Minibinder variants against a subtilase-type protease inhibitor

The target is a subtilase-type protease inhibitor from Micromonosporaceae: MYSIRRAGVLALSLCAATATLAAGSPAQAAPTPAPASSGRVVLSVFPAEVGDETPRVAVLRCDVDGGTHRLAKTACDELRAVDGDVAALADDEAICTREYRPVTAVAVGVWRGEPLTYRATFSNRCILLSATGNVFNF

The starting minibinder is: SEEEFARELERRVAAGDVDVLEDVAIAMLMAEVSEETRAEFGRRLAEYMDDDGDLSDEELVRRLQRAIERARRKRARRRKQQ

A model of the two together, with the target as the first chain:
């Protein structure tokens, strides 16, 4: 009575029938969703010297690639490529002016459930962007 | 001094007496804030952002920007008086 299912079906998992599916090409199920490599991060860029310039601030949400960041999808793609390690975004091939207008970039929040923090000072905004891609491009 | 400011922030965190946005602004500004403390405020901020309250992301940005501006001005005044 209760064990019929086990005996009858055992082999059928053999339904290596999966092998036959290769020929049919039915509409495939959507790929398994990637784990939410979600991040919720607040970003700021402000002059390193205390002065009158207003800090820039953005919210970045990488579960929906949104927030207030004007390039949210691009920034989230870049962060996913380095698993949230902002420092790994540096690009040594950029050509920048030599103006000295130092800026500090800061990120705080979480990435995949772990704290994300970043703080660095650059001699100008061009160098900041070369070091951080589009993450601080707002 | 900046060191005294950072110690007071850490003391407030330990006591659980914090305004999340104001404390995040200070943690972003101050290089002397420990990495552990900055990480703690990052976690708190992420929880704050998940709250189903009425605060939009745009309003969150405005409030943080003002908090950072206040902290920068307060820091500048102390330097001029020294």
């Amino acid at each position: 009575m209760y064990s019929i299912r086990r005996a009858g079906v055992l082999a059928l998992s053999l339904c290596a029938a999966t092998a036959t599916l290769a020929a049919g090409s039915p509409a495939q199920a959507a790929p398994t969703p990637a784990p939410a490599s979600s991040g919720r991060v607040v970003l700021s860029v402000f002059p390193a010297e205390v002065g009158d310039e207003t800090p820039r601030v953005a919210v970045l949400r990488c579960d929906v690639d949104g927030g207030t960041h004007r390039l949210a999808k691009t920034a989230c793609d870049e962060l996913r490529a380095v698993d949230g390690d902002v420092a790994a975004l540096a690009d040594d091939e950029a050509i920048c002016t030599r103006e000295y207008r130092p800026v500090t970039a800061v990120a705080v929040g979480v990435w995949r459930g772990e704290p994300l923090t970043y703080r660095a000072t650059f001699s100008n905004r061009c160098i900041l962007l070369s070091a951080t891609g589009n993450v601080f491009n707002f | 001094s900046e060191e005294e400011f950072a110690r007071e922030l850490e003391r407030r965190v330990a006591a659980g007496d914090v305004d999340v946005l104001e404390d995040v602004a200070i943690a972003m500004l101050m290089a002397e804030v420990s990495e552990e403390t900055r990480a703690e405020f990052g976690r708190r901020l992420a929880e704050y952002m998940d709250d189903d309250g009425d605060l939009s992301d745009e309003e969150l940005v405005r409030r943080l920007q003002r908090a950072i501006e206040r902290a920068r001005r307060k820091r500048a005044r102390r330097r001029k008086q020294q």

All structures and changes in binding described here are computed predictions, not measurements.

Is the binder variant p.Arg38Val + p.Arg79Asp predicted to strengthen or weaken binding to the target? Neither; predicted binding stays about the same, and the starting design remains the incumbent, the best so far. In helix 3, Arg38 lies against target Val108 and Thr117, close to the like charge of target Arg119. Valine removes that repulsion but reaches only Thr117, and binder Glu35 loses its hydrogen bond to that threonine, so gains and losses may cancel. Binder position 79, in helix 4, has no lasting contact either way.

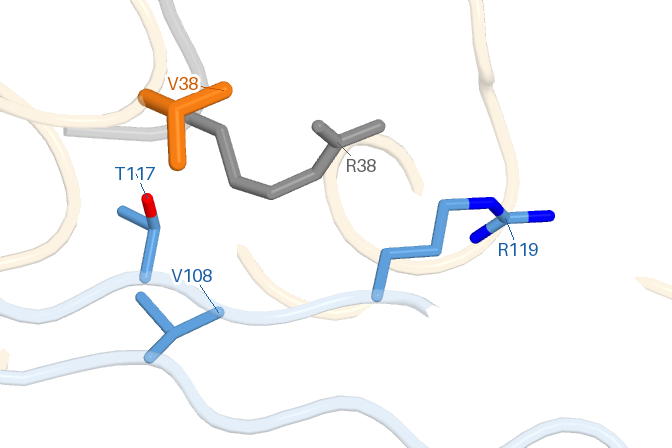
The p.Arg38Val mutation, with the old side chain in gray, the new one in orange, and target Val108, Thr117 and Arg119 in blue. Throughout, dashed lines are the polar contacts of just the one model drawn; the text counts only contacts that most of the models share.

How would p.Arg72Glu change the interaction with the target? It is predicted to make little difference, and the incumbent stays. Arg72, in helix 4 of the binder, hydrogen-bonds to the backbone of target loop residues Pro47 and Glu49. Glutamate cannot donate such bonds and finds no steady partner, which suggests that this attachment to the loop contributes little.

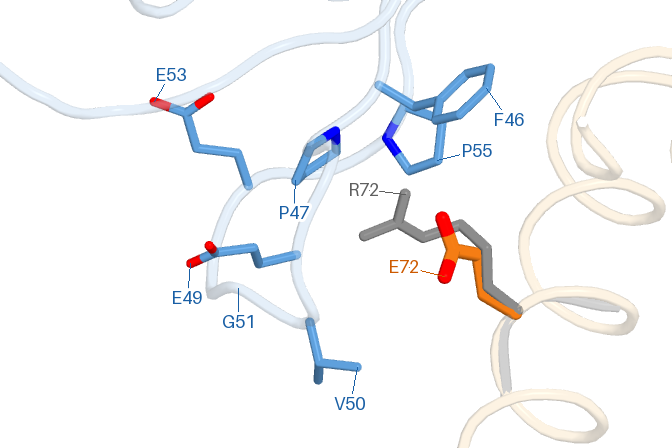
The p.Arg72Glu mutation beside target Phe46, Pro47, Glu49 and Val50.

Is this binder improved by p.Glu35Gln + p.Met49Asp? It appears not; computed binding hardly changes, and neither helix 3 mutation is kept. Gln35 only grazes target Thr117, where glutamate made a hydrogen bond. Asp49 gives up methionine's packing against target Arg40 and Arg61, and binder Asp50 loses its salt bridge to Arg40. New backbone hydrogen bonds from binder Leu45 and Tyr48 to that same arginine may compensate.

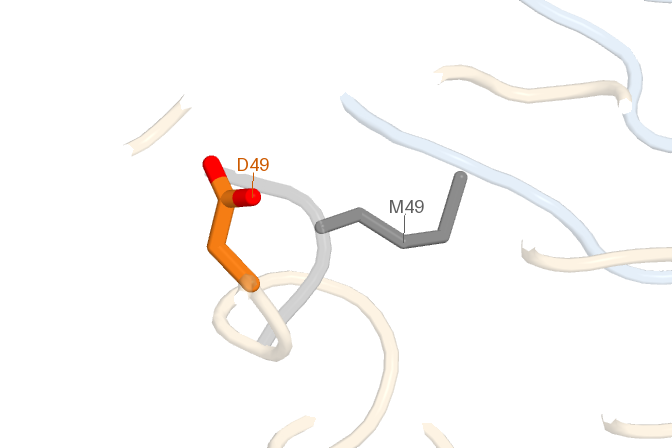
The p.Met49Asp mutation, with the old binder superimposed on the new arrangement and no target residue near enough to draw.

Which word fits the predicted binding of p.Val33Ile + p.Ile68Leu, stronger or weaker? Neither; it is about equal, so the incumbent holds. Binder loop position 33 makes no steady contact with either side chain. In helix 4, leucine rests on target Pro55 as Ile68 does, so this spot seems to accept another hydrophobic residue of the same size.

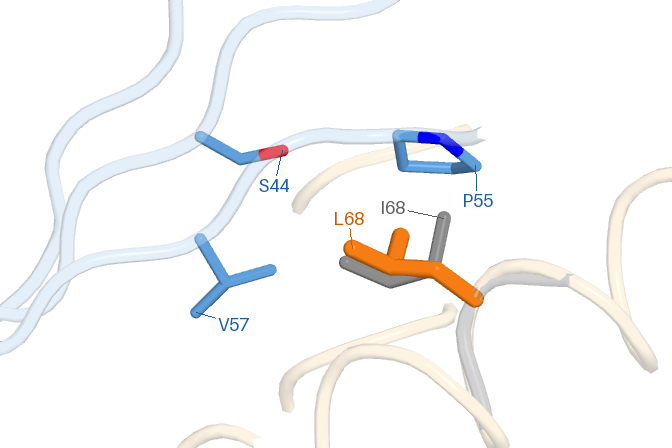
The p.Ile68Leu mutation with target Ser44, Pro55 and Val57.

Is p.Arg43Val + p.Leu64Glu predicted to strengthen or weaken binding? It is predicted to weaken it greatly, and both mutations are dropped. In the incumbent, Arg43 of helix 3 leans on target Pro115, while Leu64 of helix 4 covers target strand residues Val42 and Val57. The variant cannot be placed reliably on the target, so its contacts are unknown. Burying a charged glutamate against valines is a plausible cause, although the two mutations are not tested separately.

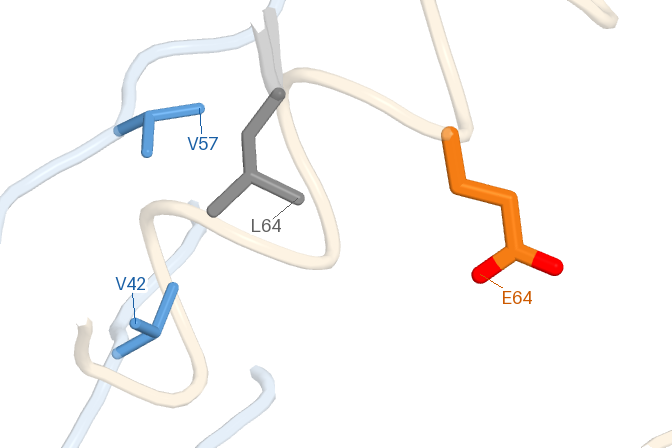
The p.Leu64Glu mutation, superimposed on the earlier design's arrangement, with target Val42 and Val57.

How would p.Met49Val change the interaction? The prediction is that it likely would not, and methionine stays. The shorter valine in helix 3 only brushes target Arg40 and no longer packs against target Arg61. Together with the earlier aspartate design, this suggests that binder position 49 does not need a long side chain.

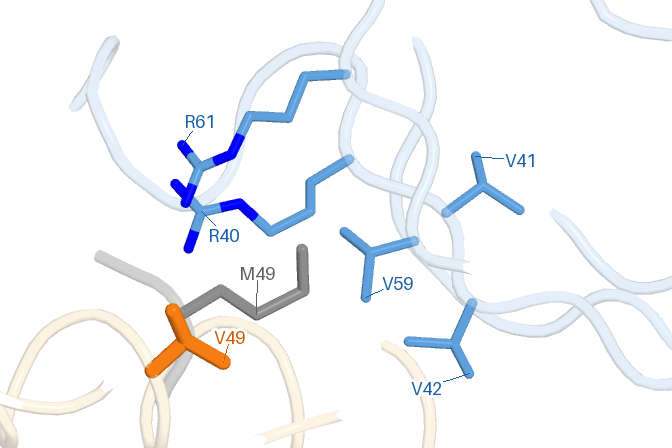
The p.Met49Val mutation near target Arg40, Val42, Val59 and Arg61.

Is the binder improved by p.Gly42Val? Apparently not; modelled binding is much the same, and the mutation is set aside. Binder Gly42, in helix 3, just skims target Val108, Gly109 and Val110, whereas valine settles against target Gly109 and Pro115. Binder Leu45 gains contact with target Val108, but binder Arg38 loses it, and the hydrogen bond from binder Glu35 to target Thr117 disappears. The added bulk seems merely to redistribute the packing.

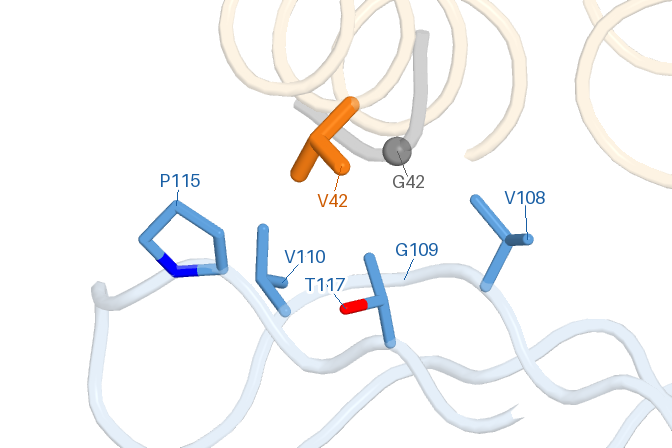
The p.Gly42Val mutation among target Val108, Gly109, Val110, Pro115 and Thr117.

Stronger or weaker: what is expected of binding with p.Arg72Asn? Neither; it about matches the incumbent, which is retained. Asparagine loses arginine's hydrogen bonds to the backbone of target Pro47 and Glu49, and only grazes target Val50 and Gly51. As with glutamate, the binder appears able to spare these bonds from helix 4.

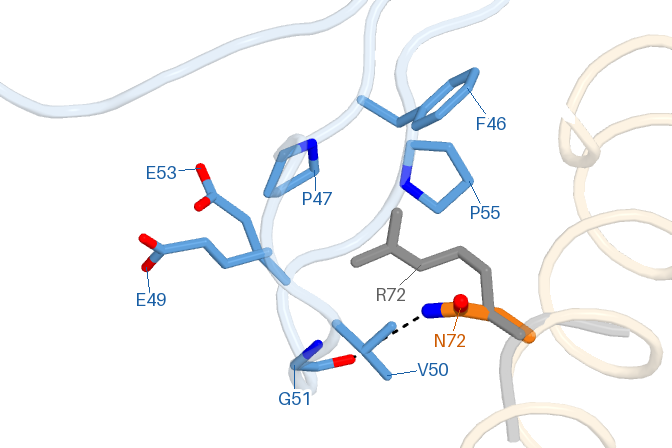
The p.Arg72Asn mutation beside target Pro47, Glu49, Val50 and Gly51.

Is p.Arg79Glu predicted to strengthen or weaken binding? Neither, and the incumbent is unchanged. Binder position 79 lies near the end of helix 4, where neither arginine nor glutamate holds on to the target. Reversing a charge outside the interface would be expected to matter little, in line with the earlier design carrying aspartate here.

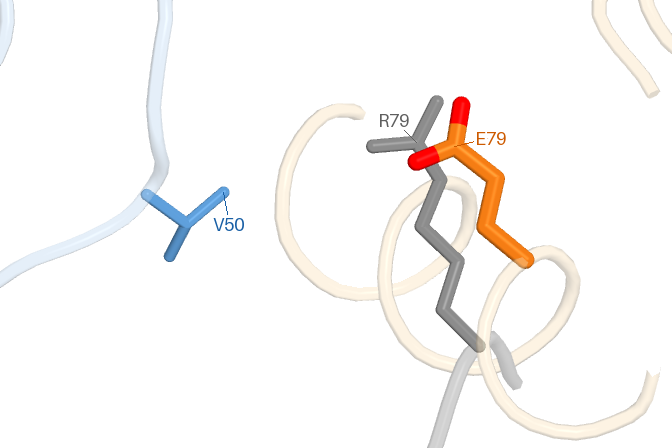
The p.Arg79Glu mutation with target Val50.

How would p.Arg38Phe + p.Val61Ala change the interaction? It is predicted to strengthen it, and this design becomes the incumbent. In helix 3, Phe38 keeps arginine's contacts with target Val108 and Thr117, extends to target Val106 and Arg119, and removes the positive charge beside the latter. In helix 4, Val61 presses on target Val57, Ala58, Val59 and Thr68, a surface that alanine scarcely reaches. Backbone hydrogen bonding to target Arg119 also shifts from binder Leu29 to binder Ala27 and Met30. The aromatic ring may suit the valine-rich strand, or the smaller alanine may let the binder sit more comfortably; this design alone cannot say which.

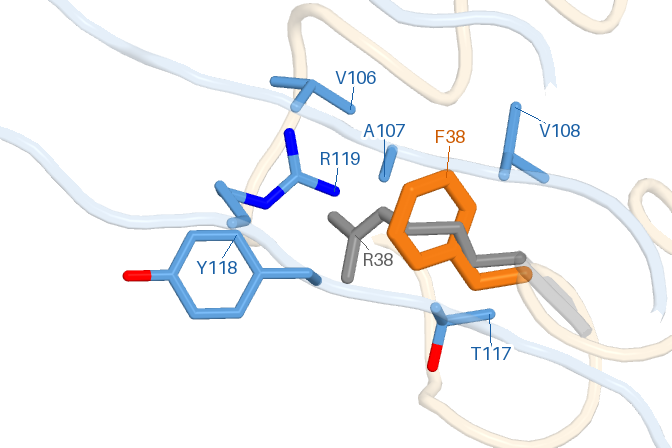
The p.Arg38Phe mutation with target Val106, Val108, Thr117 and Arg119.

Is the new incumbent improved by p.Phe38Arg? It appears not; predicted binding is about the same, and Phe38 stays. The restored arginine lies against target Val108, Thr117 and Arg119 despite the like charge, and backbone bonding to Arg119 returns to binder Leu29. This design differs from the start only by Ala61, which suggests that the alanine accounts for much of the preceding gain and that the ring is optional.

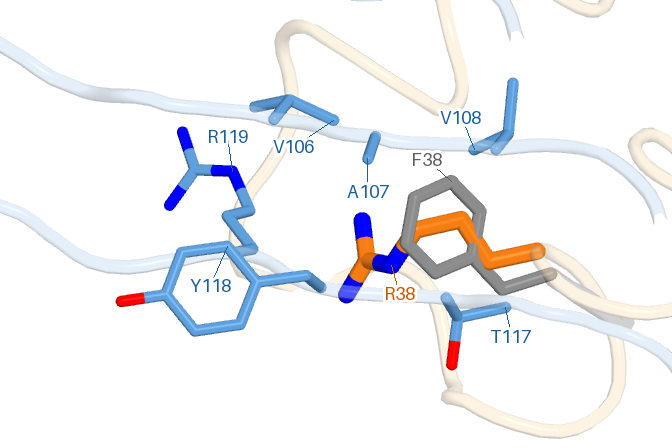
The p.Phe38Arg mutation with target Val106, Val108, Thr117 and Arg119.

Is stronger or weaker the word for binding with p.Lys80Arg? Neither; it is computed to be about equal, so lysine stays. The mutation exchanges one positive side chain for another near the end of the binder's helix 4, and neither engages the target steadily.

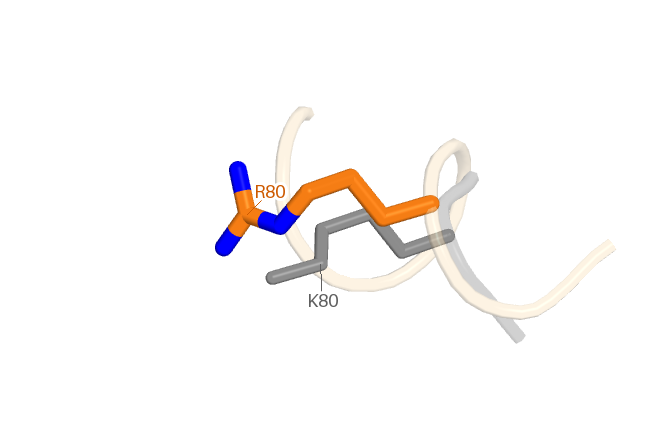
The p.Lys80Arg mutation, with no target residue near enough to draw.

Is p.Leu29Val predicted to strengthen or weaken binding? It is predicted to strengthen it, and Val29 joins the incumbent. Leu29, in helix 2, rests on target Phe46, while valine only brushes that ring and target Arg119. Elsewhere, binder Met28 gains contact with target Val42, binder Ile68 reaches target Phe46, and binder Glu35 recovers its hydrogen bond to target Thr117, although binder Met30 loses its backbone bond to Arg119. The smaller side chain may help by making room for other residues to fit.

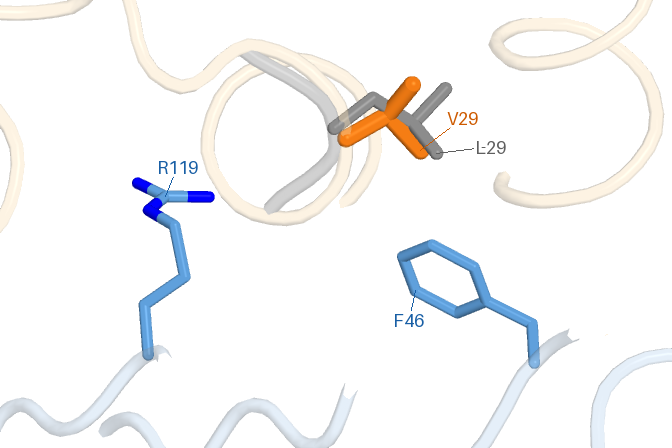
The p.Leu29Val mutation with target Phe46 and Arg119.

How would p.Ile68Ala + p.Ala76Ser change the interaction? It would weaken it sharply, according to the prediction, and neither helix 4 mutation is kept. Ile68 spans target Phe46 and Pro55, whereas alanine retains only Pro55. Ser76 loses alanine's faint touch on target Val50. Contacts also rearrange around target Arg119, which loses its backbone bond with binder Ala27 and pairs with binder Val33 and Glu35. Lost hydrophobic bulk at position 68 is the likelier cause, given that leucine is tolerated there, but the serine cannot be ruled out.

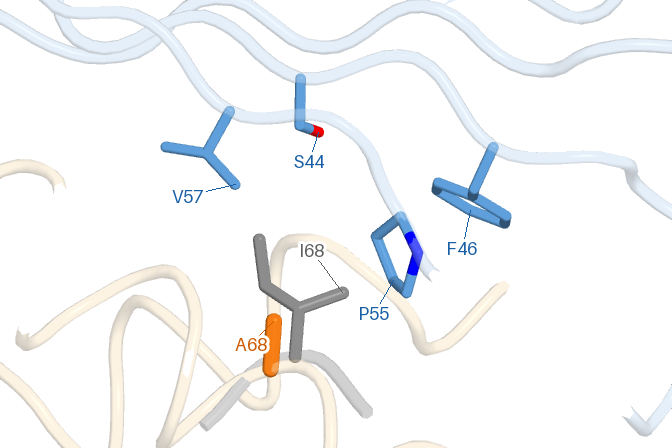
The p.Ile68Ala mutation with target Ser44, Phe46, Pro55 and Val57.

Is the binder improved by p.Glu69Lys? It seems not; modelled binding holds level, and the incumbent stands. Both side chains lie against target Pro55 from helix 4. That contact probably uses their hydrocarbon stems, leaving the charge at the tip unimportant.

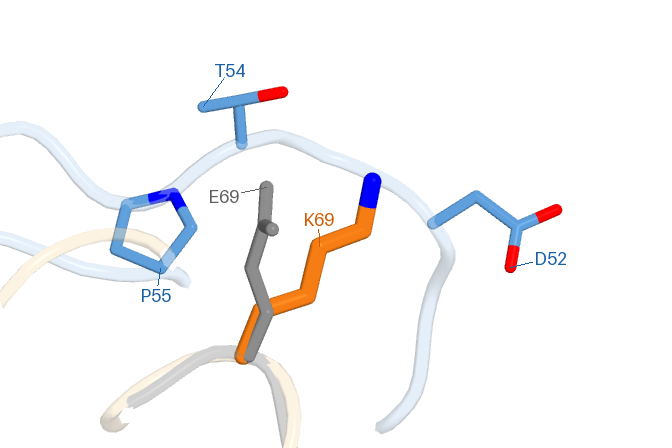
The p.Glu69Lys mutation near target Asp52, Thr54 and Pro55.

Which describes predicted binding with p.Ala39Gly, stronger or weaker? Neither; it is about equal, and alanine is retained. Without its methyl group, this helix 3 residue goes from resting on target Pro115 to grazing it. Binder Glu35 loses its hydrogen bond to target Thr117 while binder Met30 regains a backbone bond to target Arg119, perhaps an even trade.

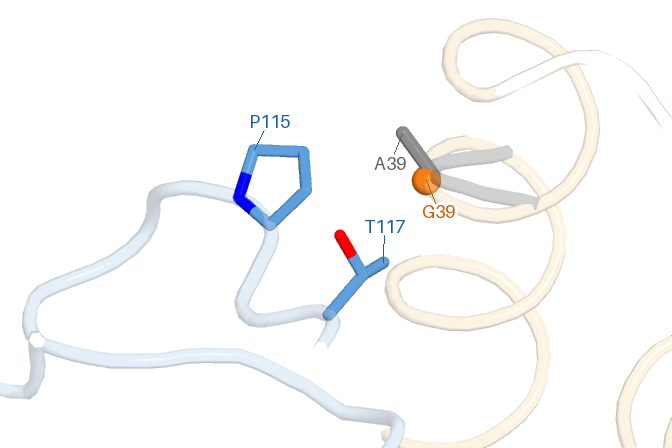
The p.Ala39Gly mutation with target Pro115 and Thr117.

Is p.Gln65Arg predicted to strengthen or weaken binding? Neither, so the incumbent keeps glutamine. Arginine preserves the packing of this helix 4 position against target Thr54 and Val57 but loses the hydrogen bond to the backbone of target Pro55. That bond appears dispensable while the packing remains.

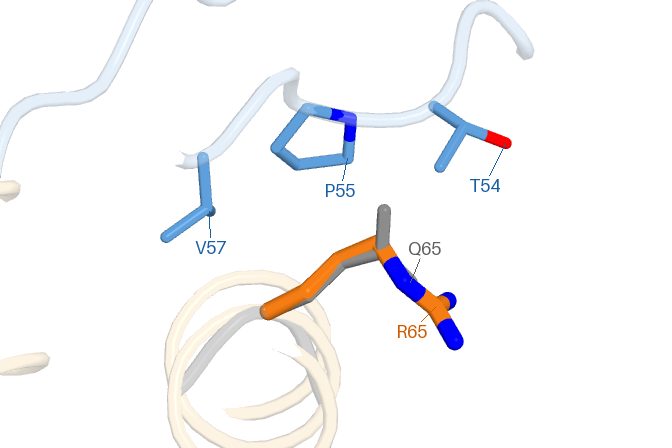
The p.Gln65Arg mutation with target Thr54, Pro55 and Val57.

How would p.Ala31Pro change the interaction? It is predicted to strengthen it, and the mutation is carried forward. This binder loop residue only skims target Arg119, whether alanine or proline. Binder Val29 now settles on target Phe46, but binder Met28, Glu35 and Leu64 lose contacts with target Val42, Thr117 and Val57, respectively. The contacts do not readily explain the gain; proline may stiffen the loop in a shape that suits the target.

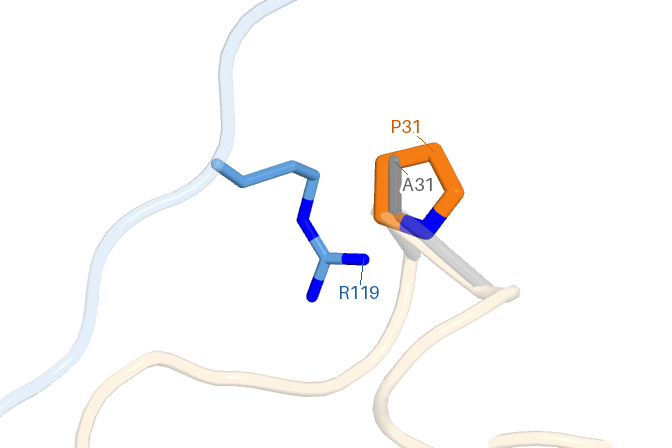
The p.Ala31Pro mutation with target Arg119.

The best design overall carries p.Leu29Val + p.Ala31Pro + p.Arg38Phe + p.Val61Ala. It is predicted to bind far better than the start, and its interface is modelled with confidence. Its sequence is: SEEEFARELERRVAAGDVDVLEDVAIAMVMPEVSEETFAEFGRRLAEYMDDDGDLSDEELARRLQRAIERARRKRARRRKQQ

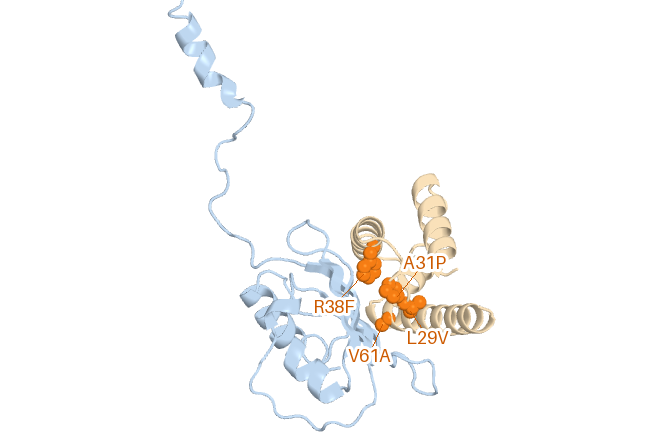
The whole final complex, with the target in pale blue, the binder in pale orange and the side chains that differ from the start as orange spheres.

What does this target want from a binder? The predictions favor hydrophobic side chains over its valine-rich strands. In the best design, binder Met28 and Phe38 cover target Val106 and Val108, binder Leu45 and Leu64 meet target Val42, and binder Leu60 rests on target Val59. Binder Ile68 bridges target Phe46 and Pro55. Around this core, binder Ala27 and Met28 make backbone hydrogen bonds to target Arg119, and binder Asp50 and Asp57 form salt bridges with target Arg40 and Arg61, respectively.

More bulk does not always help. On the binder, the predictions favor valine over leucine at 29, proline at loop position 31 and probably a small residue at 61, while 38 accepts phenylalanine or arginine. Positions 39, 42, 49, 65, 69, 72, 79 and 80 tolerate the replacements tried. The changes to avoid are a charge at binder position 64 and a very small side chain at 68, with the caution that each warning rests on a design carrying a second mutation.